# Fitting an antibody to an acidic carrier domain

How does a binder grip a surface where greasy side chains sit among carboxylates? Nonpolar groups gain from being buried, while charged groups give up water at a cost unless they find a partner. That is the problem posed by this site on a carrier domain-containing protein from Nocardioidaceae.

Target sequence: MTIDTTEATLDRVGEAITDVIGPDHSAGTLTADTLLFGSLPELDSLALVELITVLEDRFGFEMDEDDINAEVFESVGSLAEYVGAQLG

Starting antibody Fv: VH: EVQLVESGGGLVQPGGSLRLSCAASGFTLRLYVMHWVRQAPGKGLEWVASIFPALSLKSYADSVKGRFTISADTSKNTAYLQMNSLRAEDTAVYYCARSEYERGSRKYFLYWGQGTLVTVSS VL: DIQMTQSPSSLSASVGDRVTITCRASQSIGNYLAWYQQKPGKAPKLLIYSASTLQSGVPSRFSGSRSGTDFTLTISSLQPEDFATYYCQQDYSLPLTFGQGTKVEIK

Predicted starting complex, target first:
Amino acid sequence: MTIDTTEATLDRVGEAITDVIGPDHSAGTLTADTLLFGSLPELDSLALVELITVLEDRFGFEMDEDDINAEVFESVGSLAEYVGAQLG
Amino acid sequence: EVQLVESGGGLVQPGGSLRLSCAASGFTLRLYVMHWVRQAPGKGLEWVASIFPALSLKSYADSVKGRFTISADTSKNTAYLQMNSLRAEDTAVYYCARSEYERGSRKYFLYWGQGTLVTVSS
Amino acid sequence: DIQMTQSPSSLSASVGDRVTITCRASQSIGNYLAWYQQKPGKAPKLLIYSASTLQSGVPSRFSGSRSGTDFTLTISSLQPEDFATYYCQQDYSLPLTFGQGTKVEIK
Repeated sequence: MTIDTTEATLDRVGEAITDVIGPDHSAGTLTADTLLFGSLPELDSLALVELITVLEDRFGFEMDEDDINAEVFESVGSLAEYVGAQLG
Repeated sequence: EVQLVESGGGLVQPGGSLRLSCAASGFTLRLYVMHWVRQAPGKGLEWVASIFPALSLKSYADSVKGRFTISADTSKNTAYLQMNSLRAEDTAVYYCARSEYERGSRKYFLYWGQGTLVTVSS
Repeated sequence: DIQMTQSPSSLSASVGDRVTITCRASQSIGNYLAWYQQKPGKAPKLLIYSASTLQSGVPSRFSGSRSGTDFTLTISSLQPEDFATYYCQQDYSLPLTFGQGTKVEIK
């Protein structure tokens, strides 16, 4: 609870991404700096819409329409930060 | 009520350009994956391009890459297909379509427009 | 690219007949398969999504099933309004691909 859960949230978001695009994706190990649209060509419009649904289900939140934007979806890290903020 | 209305089709010479529009109503276009699907006369359906406007995430069929550009103007709730370097094989009815995303399912091409005809001929 | 092989290309049947159309994916696509009906001069209409889920407002005589990479659309009792061309489509990955279509003609 009082421990910084950013790394745990990062890992869980990375798992969600991997589940959507498959374990053999071209980016290798996902890190906070991994760009969603530069390093993950498998994350196309279909996968992205699915990812939003997966995140909402696994983390128990409903993504605000205005938060579907380039800042939130810049990197694995920025997405994890957003998800963490919804949890807490 | 969800409605999609295509426009901009017509007769064009090979090598020419044309811009198709898909005016959307009854929903916020920014938040949905929009598609162009074409059908040559007497032939089957071929996916052409997709856009998720909120993130400008675009994808193209190999047959149109480098020649076609999908875009959206969210202030006009309208998607576009800019078609350059047109060829006879691009002759088709062009439909715009909207995906629906729901928890746990995909419904590609639930909503369709009525199509606009593009004829590429000398 | 995922190839969708649809058969037959056309068929003729009488009102009341059971009609079966098949679609085979070139690789595993799970249940990411939709069926569409298209009448002449009209846009396609979604019938079935997720391989077997009936879209709202579609008559219950339509059903879909999957066995591995083989998918089947069944019309249990063909009606005059079912004269149309039917397409399968995978929505597993881009590029989205359709079967070649099956034209159903009423005898």

All structures and outcomes here are computed, so every verdict on binding is a prediction. Antibody residues are marked VH or VL and numbered sequentially along each chain. Each round alters the running best, which at first is the starting design.

## CDR-H3 and the surrounding loops

Round 1. Would Y to D at VH position 101, in CDR-H3, be preferred over the running best for engaging the target?

Result: No, predicted binding is far weaker. VH Y101 rests against target V49, and the variant has no reliable pose. Aspartate probably both removes a nonpolar cover and brings negative charge to an acidic helix.

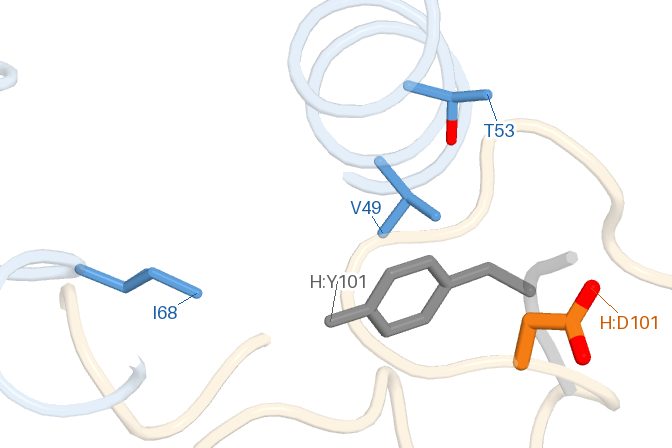
Y to D at VH position 101, overlaid on the earlier pose near target V49, T53 and I68, with the old side chain gray, the new one orange and target residues blue. Throughout, dashed lines are the polar contacts of just the one model drawn; the text counts only contacts that most of the models share.

Round 2. Is it bad news to combine R to H at VH position 30 (CDR-H1) with A to M at VH position 54 (CDR-H2)?

Result: Yes, predicted binding suffers greatly. VH R30 hydrogen-bonds to the backbone of target E65 and I68, and VH A54 grazes I68. The variant cannot be placed with confidence. Histidine may lack reach, or methionine may crowd the site, but the two effects cannot be separated.

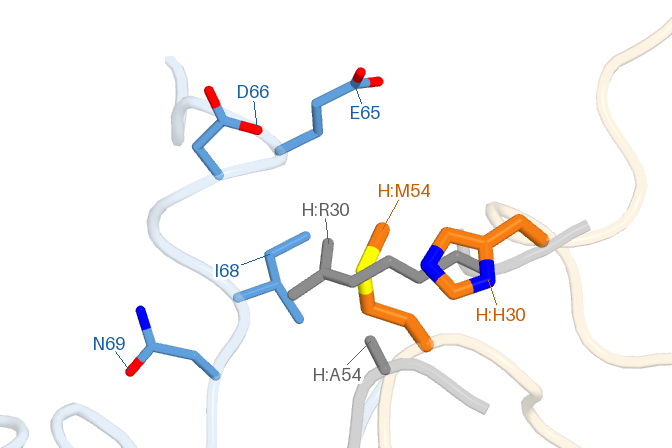
R to H at VH position 30 and A to M at VH position 54, near target E65, D66, I68 and N69.

Round 3. Are Y to S at VH position 101 and L to A at VL position 94 (CDR-L3) together a help, a hindrance or neither?

Result: A predicted hindrance. The tyrosine covers target V49, and the leucine meets target D44 and L46. No dependable pose emerges with the smaller residues. Both remove nonpolar surface, so either could be responsible.

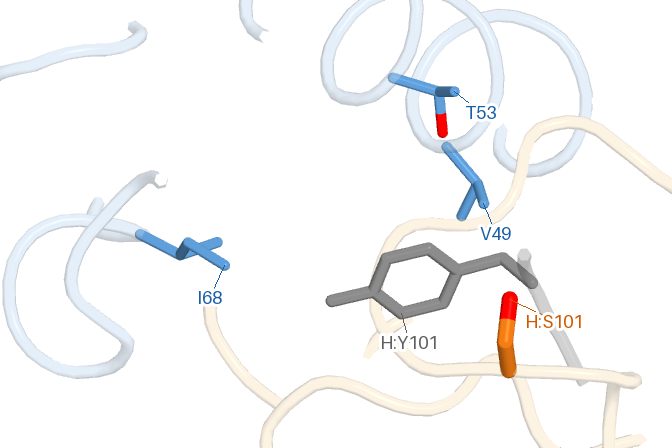
Y to S at VH position 101, overlaid on the earlier pose near target V49, T53 and I68.

## CDR-H1 beside target E65

Round 4. Where does L to W at VH position 31 belong: stronger binder, weaker binder or no change?

Result: A much weaker binder, as modelled. The leucine lies against target E65, whereas the tryptophan variant finds no convincing pose. The large, rigid ring may not fit here.

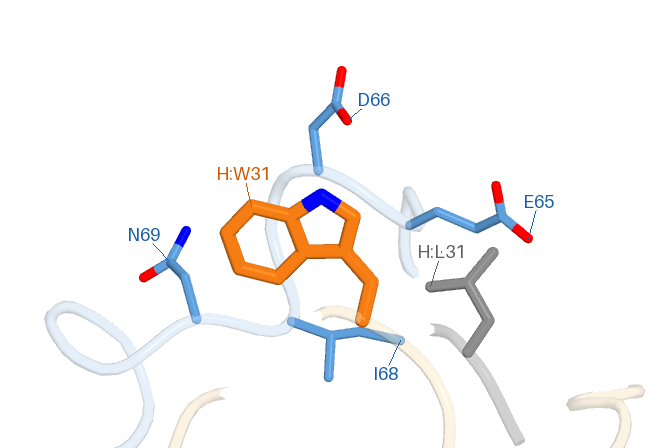
L to W at VH position 31, near target E65, D66, I68 and N69.

Round 5. With L to F at VH position 31, is binding tightened or loosened?

Result: Loosened, by the look of the prediction. Phenylalanine keeps the contact with target E65. Elsewhere, VH F52 gains target V49, while VL L94 loses target L46. The ring may shift how the whole antibody sits.

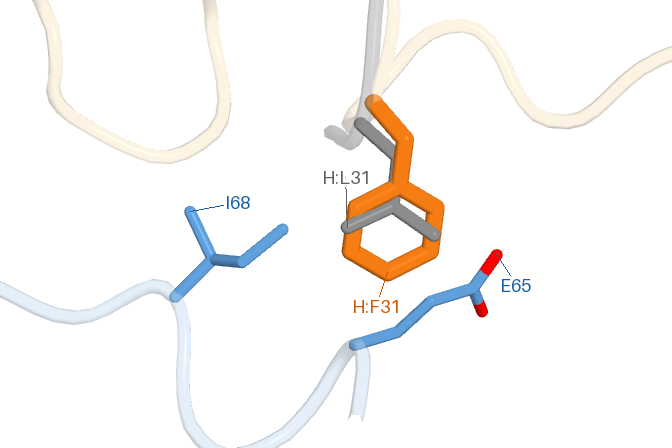
L to F at VH position 31, near target E65 and I68.

Round 6. Would L to T at VH position 31 be preferred over the running best?

Result: Yes, it is predicted to bind better and becomes the running best. Threonine keeps target E65 and adds I68, while VH Y101 gains target E50. Given the two aromatic variants, a compact, partly polar residue seems to let this loop settle closer.

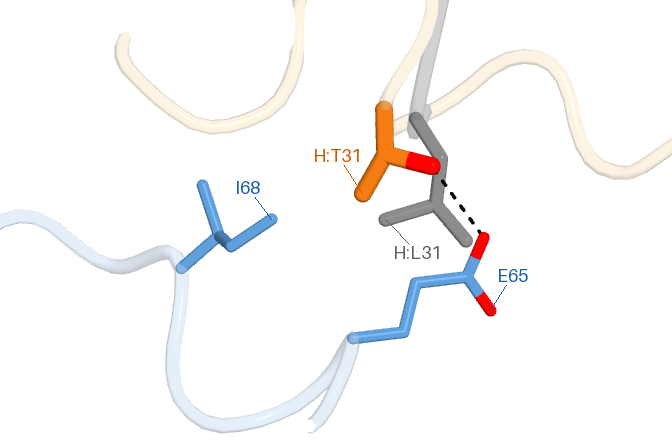
L to T at VH position 31, near target E65 and I68.

## CDR-H2 and CDR-L3 around target D44 to L48

Round 7. Is L to M at VH position 57, in CDR-H2, bad news for binding?

Result: No, good news: predicted binding rises, and the change is kept. Leucine touches target F37, S45 and L48. Methionine holds these and reaches D44, while VH V33 picks up target L46. An unbranched, flexible chain plausibly follows this surface better.

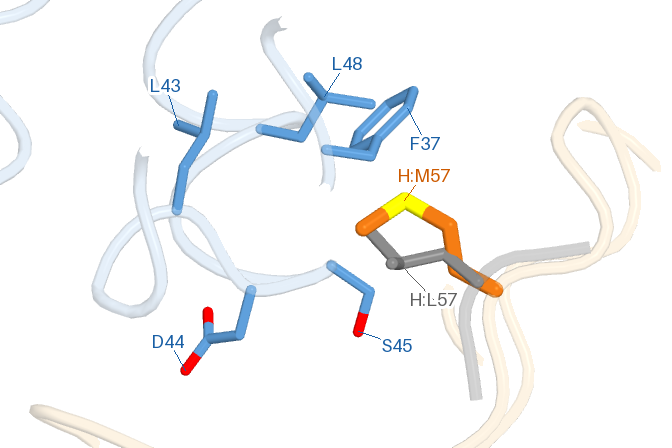
L to M at VH position 57, near target F37, D44, S45 and L48.

Round 8. What is the verdict on Y to R at VL position 92, in CDR-L3: help, hindrance or neither?

Result: Neither, really. Predicted binding is about the same, and the running best stands. Tyrosine only brushes target I21, while arginine hydrogen-bonds to the backbone of target V20. Target L46 gains VH Y108 but loses VH V33 and VH K107, which may offset the new bond.

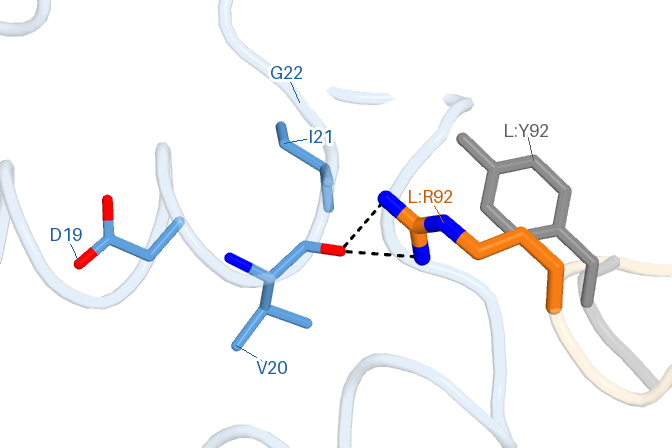
Y to R at VL position 92, near target V20, I21 and G22.

Round 9. Do D to N at VL position 91 and Y to R at VL position 92 make a stronger binder, a weaker one or no change?

Result: A stronger binder in the model, and both changes carry forward. Arginine again bonds to the backbone of target V20. The aspartate has no lasting target contact, while asparagine lightly touches target L46. Since arginine alone is neutral, asparagine makes the difference here, perhaps by removing a negative charge near a greasy residue on an acidic target.

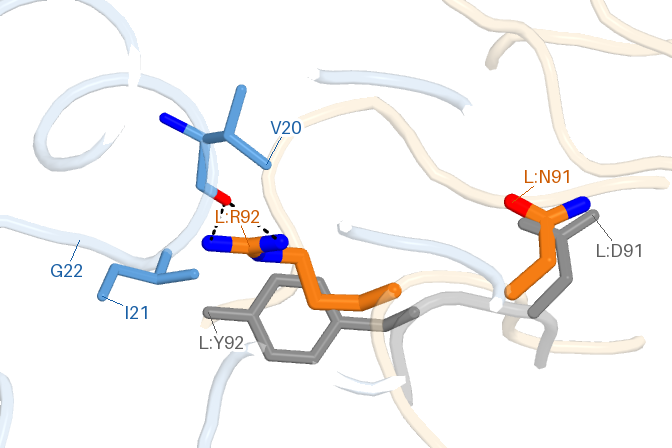
D to N at VL position 91 and Y to R at VL position 92, near target V20, I21 and G22.

Round 10. With M back to L at VH position 57, is binding tightened or loosened?

Result: Loosened, the prediction suggests. Leucine keeps target F37 and S45 but gives up D44 and L48, and VH A54 loses target I68. This supports the reading that methionine's reach matters.

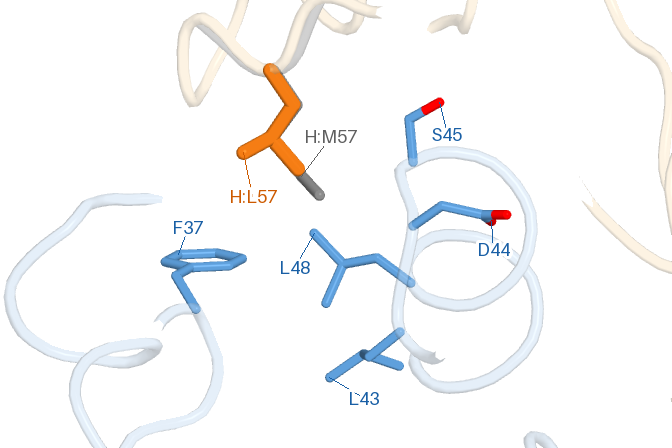
M to L at VH position 57, near target F37, D44, S45 and L48.

## The heavy-chain loops around target I68

Round 11. Would L to V at VH position 55 (CDR-H2), with S to T at VH position 105 (CDR-H3), be preferred over the running best?

Result: No, the running best is expected to bind better. Leucine nestles among target F37, L48, I68, N69 and F73, and the shorter valine loses I68 and F73. Neither residue at VH position 105 steadily touches the target. An underfilled pocket is the likelier cause, though valine is not tested alone.

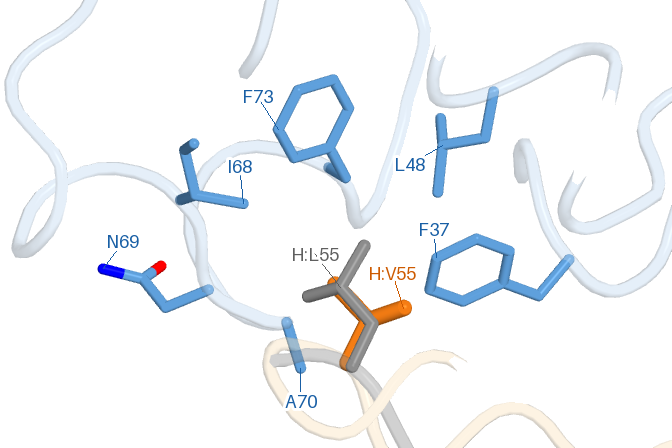
L to V at VH position 55, near target F37, L48, I68, N69 and F73.

Round 12. Is R to S at VH position 30 bad news for binding?

Result: Yes, modelled binding suffers. Serine hydrogen-bonds to target E65, but arginine's bonds to the backbone of E65 and I68 are gone. Arginine's length and positive charge probably suit this acidic stretch.

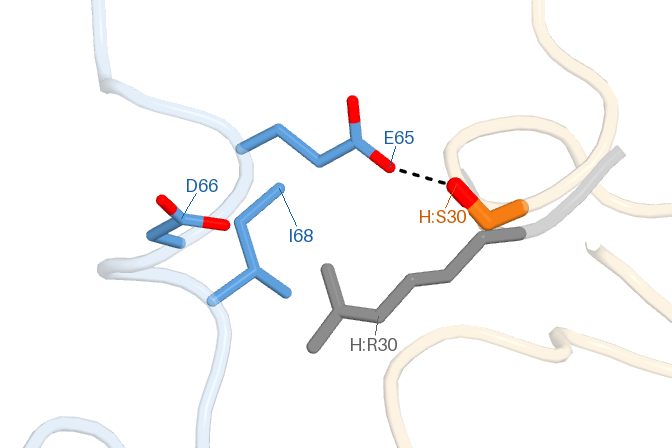
R to S at VH position 30, near target E65, D66 and I68.

## Around target L46, V20 and F37

Round 13. Is S to K at VH position 99, in CDR-H3, a help, a hindrance or neither?

Result: A large predicted hindrance. Serine just skims target L46, and lysine presses against it. The added contact probably buries a bulky charged group without a partner, which is costly even on an acidic target.

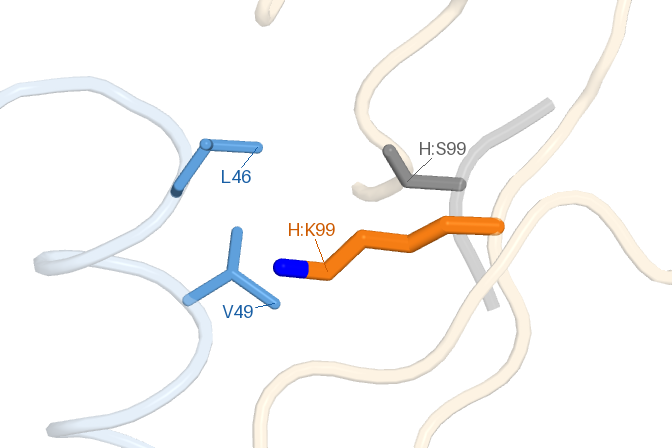
S to K at VH position 99, near target L46 and V49.

Round 14. Which bin takes R back to Y at VL position 92: stronger binder, weaker binder or no change?

Result: Weaker binder, by prediction. The bond to the backbone of target V20 disappears, and tyrosine makes no persistent contact. VL L94 also loses its backbone hydrogen bond to target D44. Read with rounds 8 and 9, this suggests that VL N91 and VL R92 work as a pair.

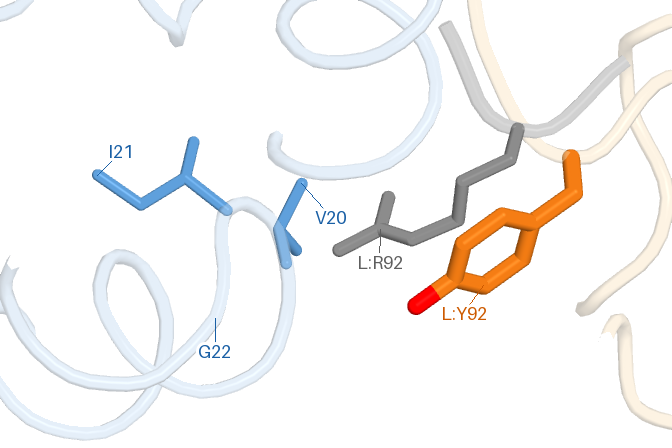
R to Y at VL position 92, near target V20, I21 and G22.

Round 15. With K to N at VH position 107, in CDR-H3, is binding tightened or loosened?

Result: Loosened, as computed. Lysine has no steady target contact here, while asparagine meets target L46, so the contacts do not explain the loss. Lysine may attract the acidic surface from a distance.

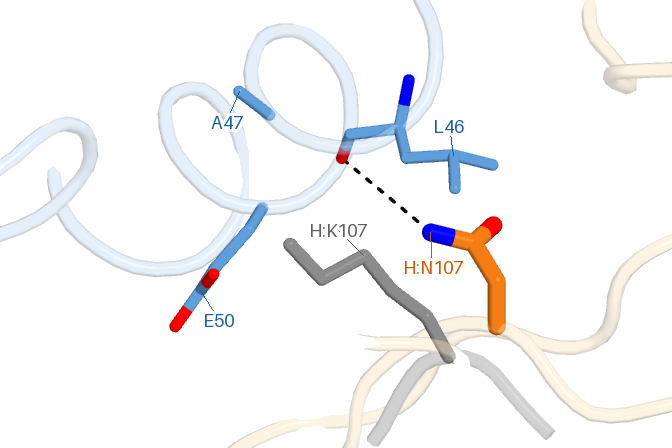
K to N at VH position 107, near target L46, A47 and E50.

Round 16. Would L to Y at VH position 55 be preferred over the running best?

Result: No, it is predicted to bind far more weakly. Tyrosine retains leucine's partners and adds a hydrogen bond to the backbone of target N69. VH F52 trades target I68 for S45, and VL R92 gains target I21. The contacts alone do not account for so large a drop, though the bigger ring may strain the fit.

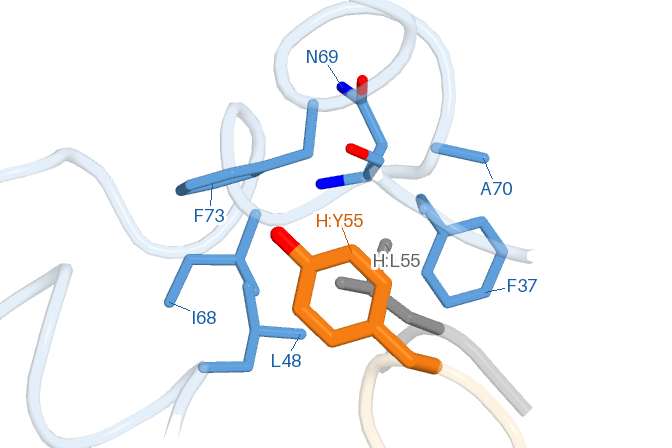
L to Y at VH position 55, near target F37, L48, I68, N69 and F73.

## The whole interface

The overall best is the round 9 design, carrying VH T31, VH M57, VL N91 and VL R92. Its modelled interface is confident, and it is predicted to bind far better than the start.

Final design: VH: EVQLVESGGGLVQPGGSLRLSCAASGFTLRTYVMHWVRQAPGKGLEWVASIFPALSMKSYADSVKGRFTISADTSKNTAYLQMNSLRAEDTAVYYCARSEYERGSRKYFLYWGQGTLVTVSS VL: DIQMTQSPSSLSASVGDRVTITCRASQSIGNYLAWYQQKPGKAPKLLIYSASTLQSGVPSRFSGSRSGTDFTLTISSLQPEDFATYYCQQNRSLPLTFGQGTKVEIK

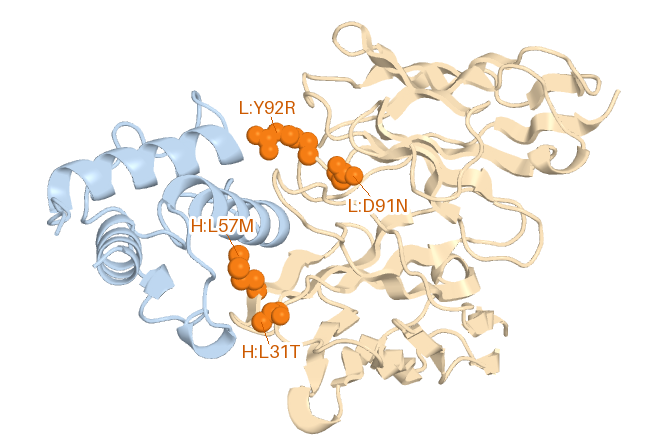
The final complex, with the target pale blue, the antibody pale orange and the side chains that differ from the start as orange spheres.

The predictions favor a closely fitted nonpolar center. Target F37, L48, I68 and F73 take leucine at VH position 55, flanked by VH F52 and the flexible VH M57. Target V49 is covered by the ring of VH Y101, and target L46 by VH V33, VL L94 and VL L96.

Around that center, they favor compact threonine at VH position 31 and arginine at VH position 30 to reach the backbone of target E65 and I68. Arginine at VL position 92 bonds to the backbone of target V20 and is favored alongside neutral VL N91. In the final model, VH R103 also forms a salt bridge with target D57 and VL Y32 hydrogen-bonds to target E50, though neither is varied here.

They disfavor aromatic bulk at VH positions 31 and 55, aspartate at VH position 101, lysine at VH position 99, and replacing VH K107 with asparagine. An extra contact seems to pay only when its size and charge suit the spot.